Substitutions in a minibinder against an AsnC/Lrp ligand-binding domain

A methionine on an exposed strand marked the centre of this site, offering its backbone for strand pairing and its side chain for hydrophobic packing. It belonged to the target, the transcription regulator AsnC/Lrp ligand binding domain-containing protein from an Actinomycetota bacterium.

Target sequence: MKAYILINAGLGIVSDVLDDLRKIDEIKSANSTIGPYDIIALIESSDLSSLGNTIVQKIQKVPGVSKTLTCMIIE

Starting binder, 80 residues: SDIDKDFDSLYDAFMFAVESALEIIEKVRRLFAKGDYEDRYYRLKFKYKGKPVVVETDVVRGKIDVEITGPYGMHVKIIQ

A model of the two together, with the target as the first chain:
Amino acid sequence: MKAYILINAGLGIVSDVLDDLRKIDEIKSANSTIGPYDIIALIESSDLSSLGNTIVQKIQKVPGVSKTLTCMIIE
Amino acid sequence: SDIDKDFDSLYDAFMFAVESALEIIEKVRRLFAKGDYEDRYYRLKFKYKGKPVVVETDVVRGKIDVEITGPYGMHVKIIQ
């Protein structure tokens, strides 16, 4: 199960947020972006419950993460 | 359609919203399999800590677009 998550970070801390995101096992890549969001990350999880846990309990708890948009990919 | 359900857990609200959206997608896919490609709109509304969560499904020209909006960073799009 794959999702891209668009993440806004606090001013001047995008690199710190990226470092913390890259420690999360379900995040396969995380990069800076140009546009209304600062970061795009690719999430791979075994199921919906694991995906929900990663977003709610891991990503949203990274210091400096403000707004997120989750783009879920289904077959 | 409004559902009389108010979640206290963000995880539970997230899971309910996405599972409900996936059920709607499966329903529409069964209509497509029968040759029914009529444009449709579905709207589901419930609450998380008293604030609205809205699941919207647009079916336009055989394409299904789902958007979930809610409080506290709950914003989800489902893409196929």

The binder's last strand paired with target Thr70, Met72 and Ile74, while its first helix covered the target helix from Leu48 to Val56. All structures and outcomes were computed, with a modelled interface standing in for an assay. Each mutant was made from, and compared with, the parent sequence, meaning the best design up to that point.

1. I79V shortened a residue in the binder's last strand whose backbone paired with target Met72 and Ile74. The substitution was predicted to be severely damaging. No reliable pose emerged, and the original backbone contacts did not explain why one methyl group should matter so much.

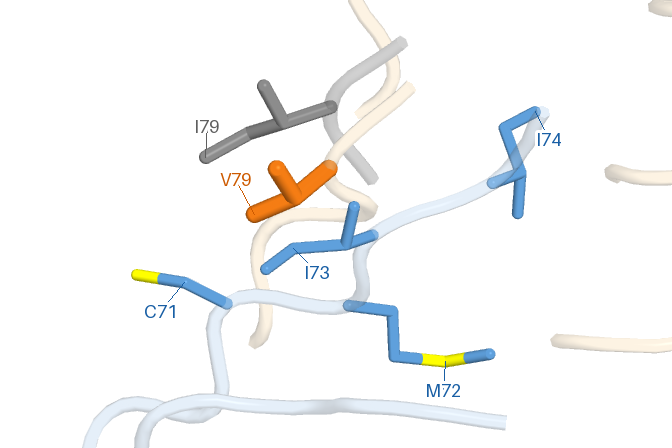
I79V overlaid on the parent pose, with the old side chain gray, the new one orange and target Cys71, Met72, Ile73 and Ile74 blue. The close-ups each come from a single predicted structure, whose polar contacts are dashed; the discussion ignores those that don't recur across predictions.

2. H75Y enlarged a ring on the same strand, where histidine rested on target Leu69 and paired with Thr70. This mutant underperformed in silico. Tyrosine kept both contacts, but the backbone of binder Gly73 lost its hydrogen bond to target Gln60, a possible source of the cost.

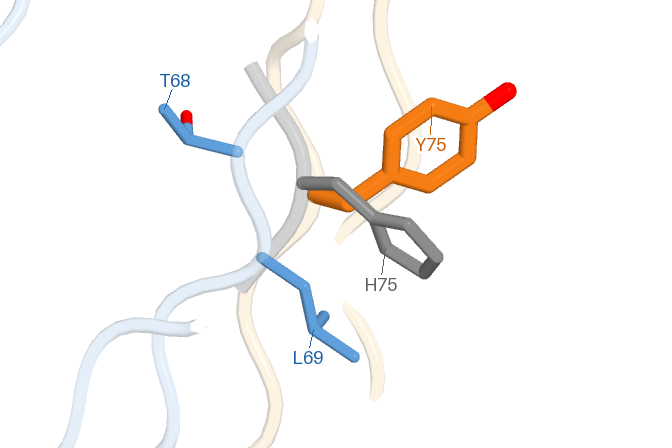
H75Y beside target Thr68 and Leu69.

3. Q80K placed a positive side chain at the binder's C-terminus, where glutamine lay against target Ile74. The result was a far poorer predicted binder. Lysine still touched that isoleucine, so the contacts left the drop unexplained.

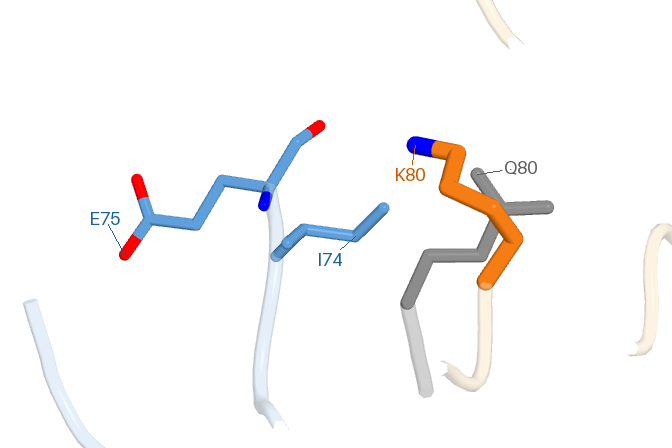
Q80K with target Ile74 and Glu75.

4. V18I/I78V enlarged a helix residue touching target Leu48 and Met72 and trimmed a strand residue touching target Met72 and Ile74. The pair underperformed badly in silico. The binder could not be placed with confidence. Packing around the methionine may have depended on exact shape, though neither substitution was tested alone.

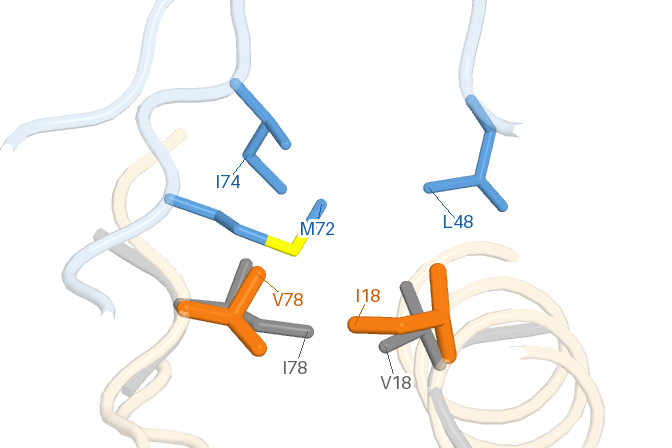
V18I/I78V overlaid on the parent pose, with target Leu48, Met72 and Ile74.

5. M15H/G73S replaced a helix methionine lying on target Leu48 and Ser49, and a loop glycine whose backbone bonded to target Gln60 and Thr68. Together they were predicted to be highly damaging. No dependable complex was obtained. A polar ring could have suited the leucine poorly, but the serine might also have contributed.

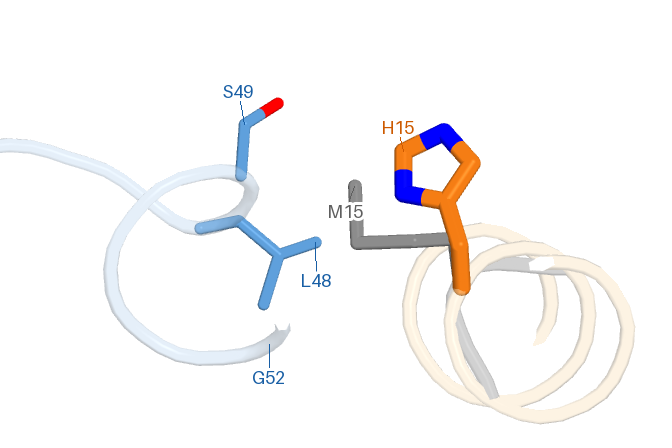
M15H overlaid on the parent pose, near target Leu48, Ser49 and Gly52.

6. G73N put an amide side chain on that loop glycine, which had reached target Gln60 and Thr68 through backbone alone. The mutant was a better predicted binder and became the parent sequence. Asn73 kept those bonds, added side-chain hydrogen bonds to the backbone of target Ser66 and Thr68, and leaned on Lys67. The amide probably helped fasten the loop to the start of the target strand.

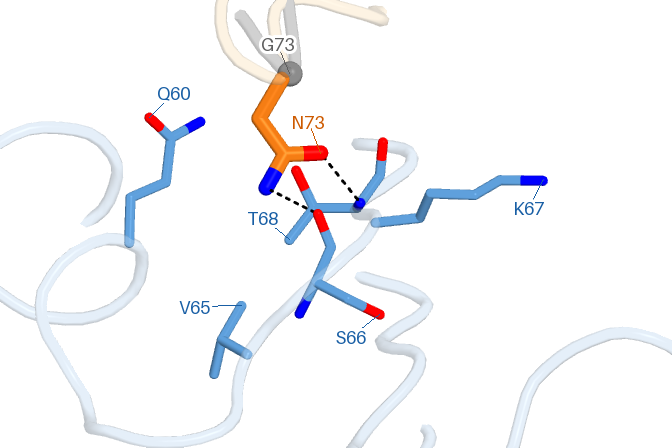
G73N among target Gln60, Ser66, Lys67 and Thr68.

7. H75V swapped the histidine next to target Leu69 and Thr70 for a branched residue common in strands. It was predicted to be damaging. Valine kept those contacts and paired with target Thr68, while binder Met74 met target Gln60. Binder Asn73, however, traded its earlier bonds to target Gln60 and Thr68 for backbone pairing with the latter, perhaps an unfavorable exchange in this setting.

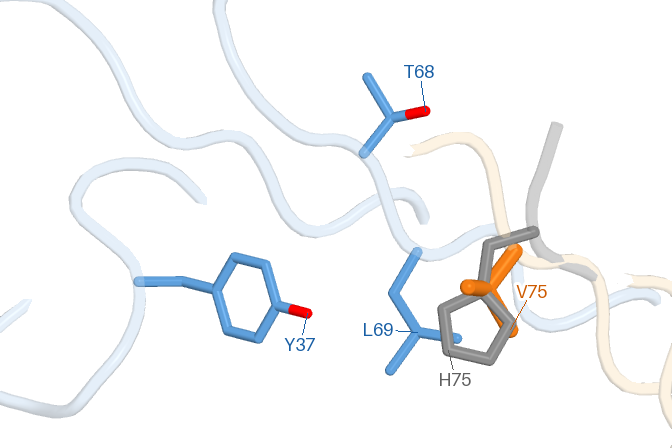
H75V with target Tyr37, Thr68 and Leu69.

8. V18Y/I79W introduced aromatics at binder Val18, which touched target Leu48 and Met72, and binder Ile79, which now touched target Cys71 besides pairing with the strand. This was a much poorer predicted binder, with no trustworthy pose. Crowding by either ring was a plausible cause.

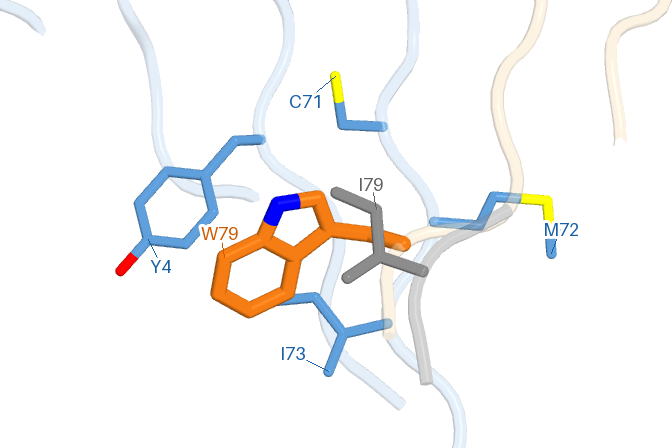
I79W overlaid on the parent pose, with target Tyr4, Cys71, Met72 and Ile73.

9. L10F/Q80L changed the helix leucine on target Val56 and the terminal glutamine on target Ile74. In silico, the mutant greatly underperformed. Both new residues kept their partners, but binder Phe14, Ile25 and Ile78 lost contact with target Val56, Ile74 and Met72, respectively. One or both substitutions seemed to have loosened the wider hydrophobic interface.

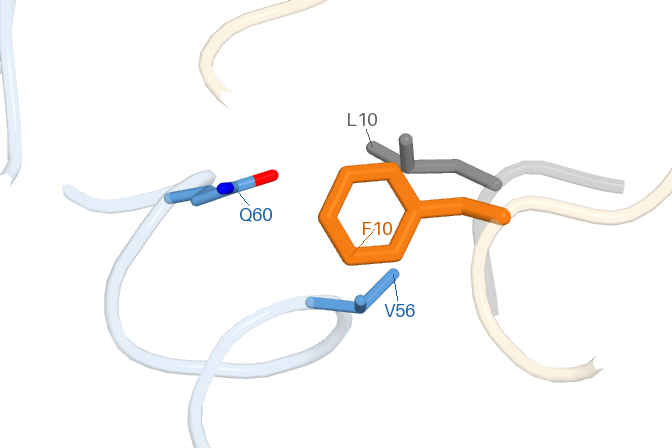
L10F beside target Val56 and Gln60.

10. R29L removed a charge from the binder helix, where arginine only grazed target Ile74 and Glu75. The change was predicted to be very damaging, and the binder's placement became uncertain. Arginine had bonded to the backbone of target Glu75 in the starting model, and attraction to that acidic chain end may have mattered more than the light contact suggested.

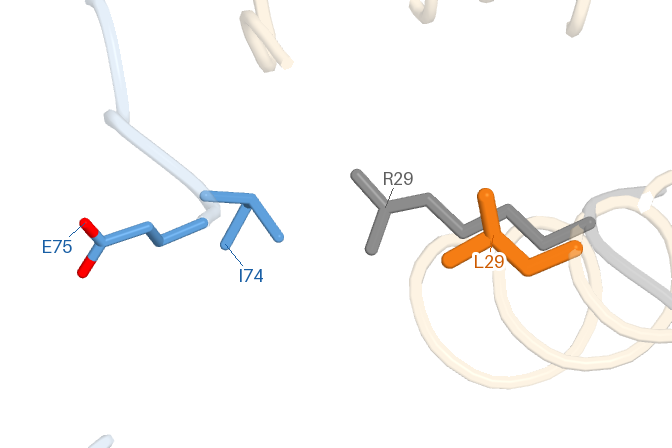
R29L with target Ile74 and Glu75.

11. I79Y set a phenol ring where isoleucine touched target Cys71 and paired with Met72 and Ile74. It was predicted to be tolerated, with no clear gain, so the parent sequence kept isoleucine. Tyrosine preserved those contacts, and binder Leu22 regained its contact with target Ile74. The position apparently accepted this added bulk more readily than shortening to valine.

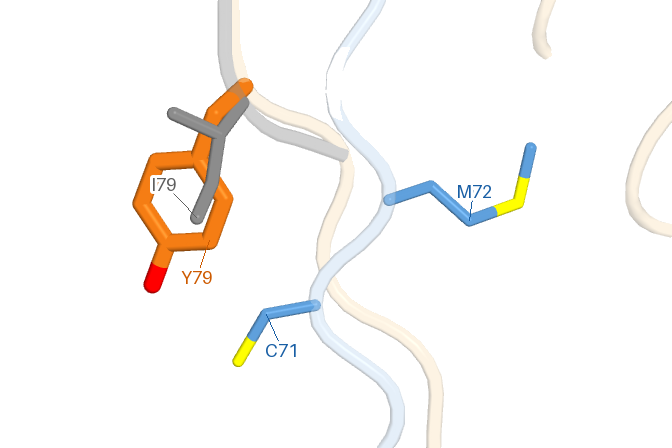
I79Y beside target Cys71 and Met72.

12. Y11R/I79V combined valine at the strand position by target Cys71 with replacement of a helix tyrosine that covered target Gly52 and Asn53 and bonded to the Ser49 backbone. A far poorer predicted binder resulted, lacking a credible pose. A flat ring can fit well over a helical glycine, but I79V had been damaging alone, so the arginine's share was unknown.

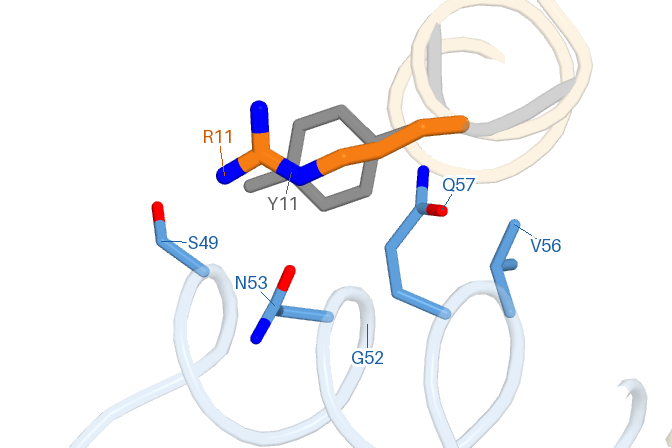
Y11R overlaid on the parent pose, facing target Ser49, Gly52, Asn53 and Val56.

13. N73H/I79V altered the loop asparagine bonded to target Gln60, Ser66 and Thr68, along with the isoleucine on target Cys71. The combination underperformed heavily in silico. Histidine still bonded to target Ser66 but lost the Gln60 bond, the Lys67 contact and the side-chain bond to Thr68. Valine stayed paired and touched target Ile73 in place of Cys71. Either change could have been responsible.

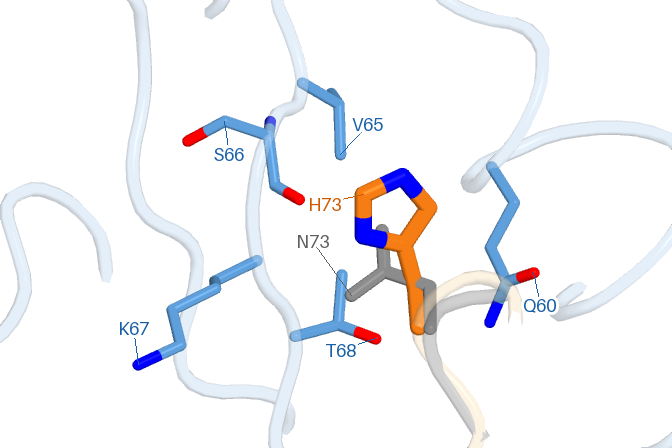
N73H among target Gln60, Ser66, Lys67 and Thr68.

14. N73M/I79Q made the same hydrogen-bonding loop residue hydrophobic and the residue on target Cys71 polar. These substitutions were predicted to be strongly damaging. No convincing complex formed in the model. Methionine could not have reproduced the amide's bonds, although its effect was inseparable from the glutamine's.

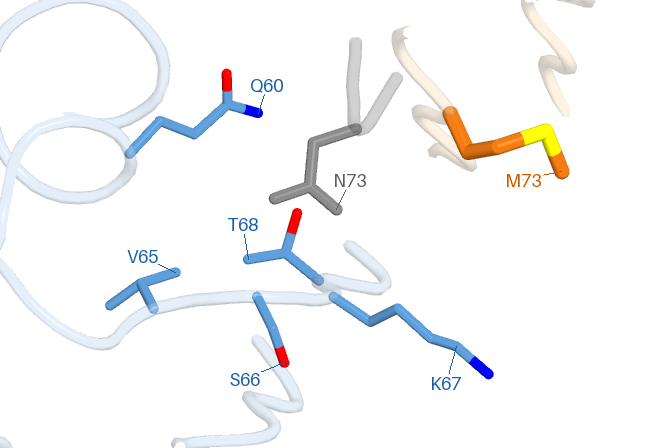
N73M overlaid on the parent pose, near target Gln60, Ser66, Lys67 and Thr68.

15. Y72E exchanged a binder loop tyrosine that only brushed target Gln60 for an acidic residue. The mutant outperformed the parent sequence in silico and replaced it. Glutamate made equally little contact, leaving no direct explanation. It may simply have suited an exposed loop better.

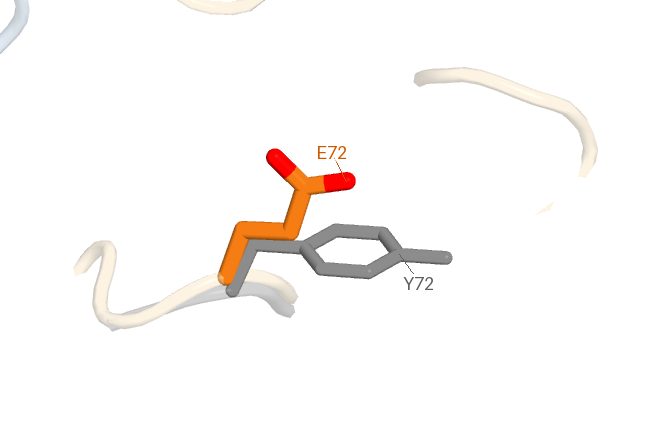
Y72E, with no target residue close enough to be drawn.

16. G70L/H75Y changed a glycine in the binder's third strand, which had no persistent target contact, and the histidine next to target Leu69 and Thr70. The pair was predicted to be advantageous and was kept. Binder Leu70 likewise made no lasting contact, while Tyr75 retained the histidine's partners, touched target Lys67 and paired with Thr68. Binder Met74 reached target Gln60, and binder Asn73 exchanged its bonds to target Ser66 and Thr68 for backbone pairing with the latter. H75V had produced similar pairing, so that alone was an unlikely explanation. Since H75Y had underperformed earlier, the gain could have come from the leucine or from tyrosine in its altered surroundings.

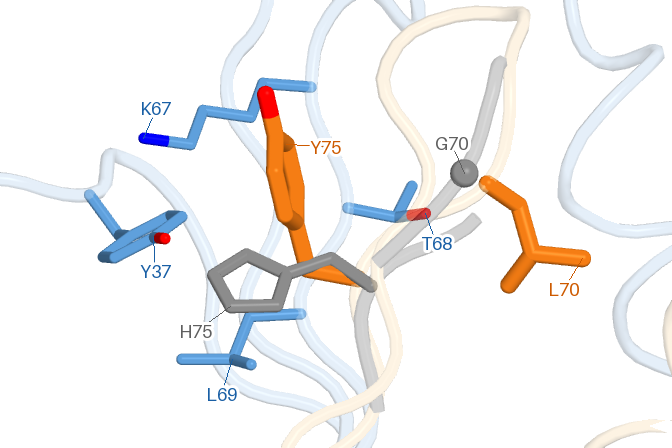
G70L/H75Y with target Tyr37, Lys67, Thr68 and Leu69.

The best design carried G70L/Y72E/G73N/H75Y. It was a far better predicted binder than the starting sequence, with a confidently modelled interface.

Final sequence: SDIDKDFDSLYDAFMFAVESALEIIEKVRRLFAKGDYEDRYYRLKFKYKGKPVVVETDVVRGKIDVEITLPENMYVKIIQ

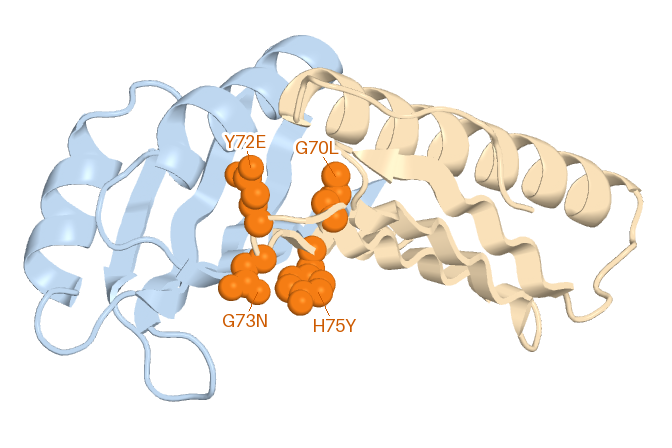
The final complex, with the target pale blue, the binder pale orange and side chains that differ from the start as orange spheres.

The predictions favored a binder strand, residues 75 to 79, paired along target Thr68 to Ile74, with hydrophobic binder Val76 and Ile78 against target Met72. On the binder helix, Leu10, Tyr11, Phe14, Met15 and Val18 supplied aliphatic and aromatic cover for the target helix, while Leu22 and Ile25 met target Ile74. Within the binder, the models preferred arginine at 29, glutamate at 72, asparagine at 73, isoleucine or tyrosine at 79 and glutamine at 80. Tyrosine at 75 was favored only alongside Leu70 and the revised loop.

They argued against leucine at binder position 29, valine at 75 or 79, and lysine at 80. Changing the hydrophobic residues at 10, 11, 15, 18 or 78 also looked risky, although that evidence came entirely from double substitutions.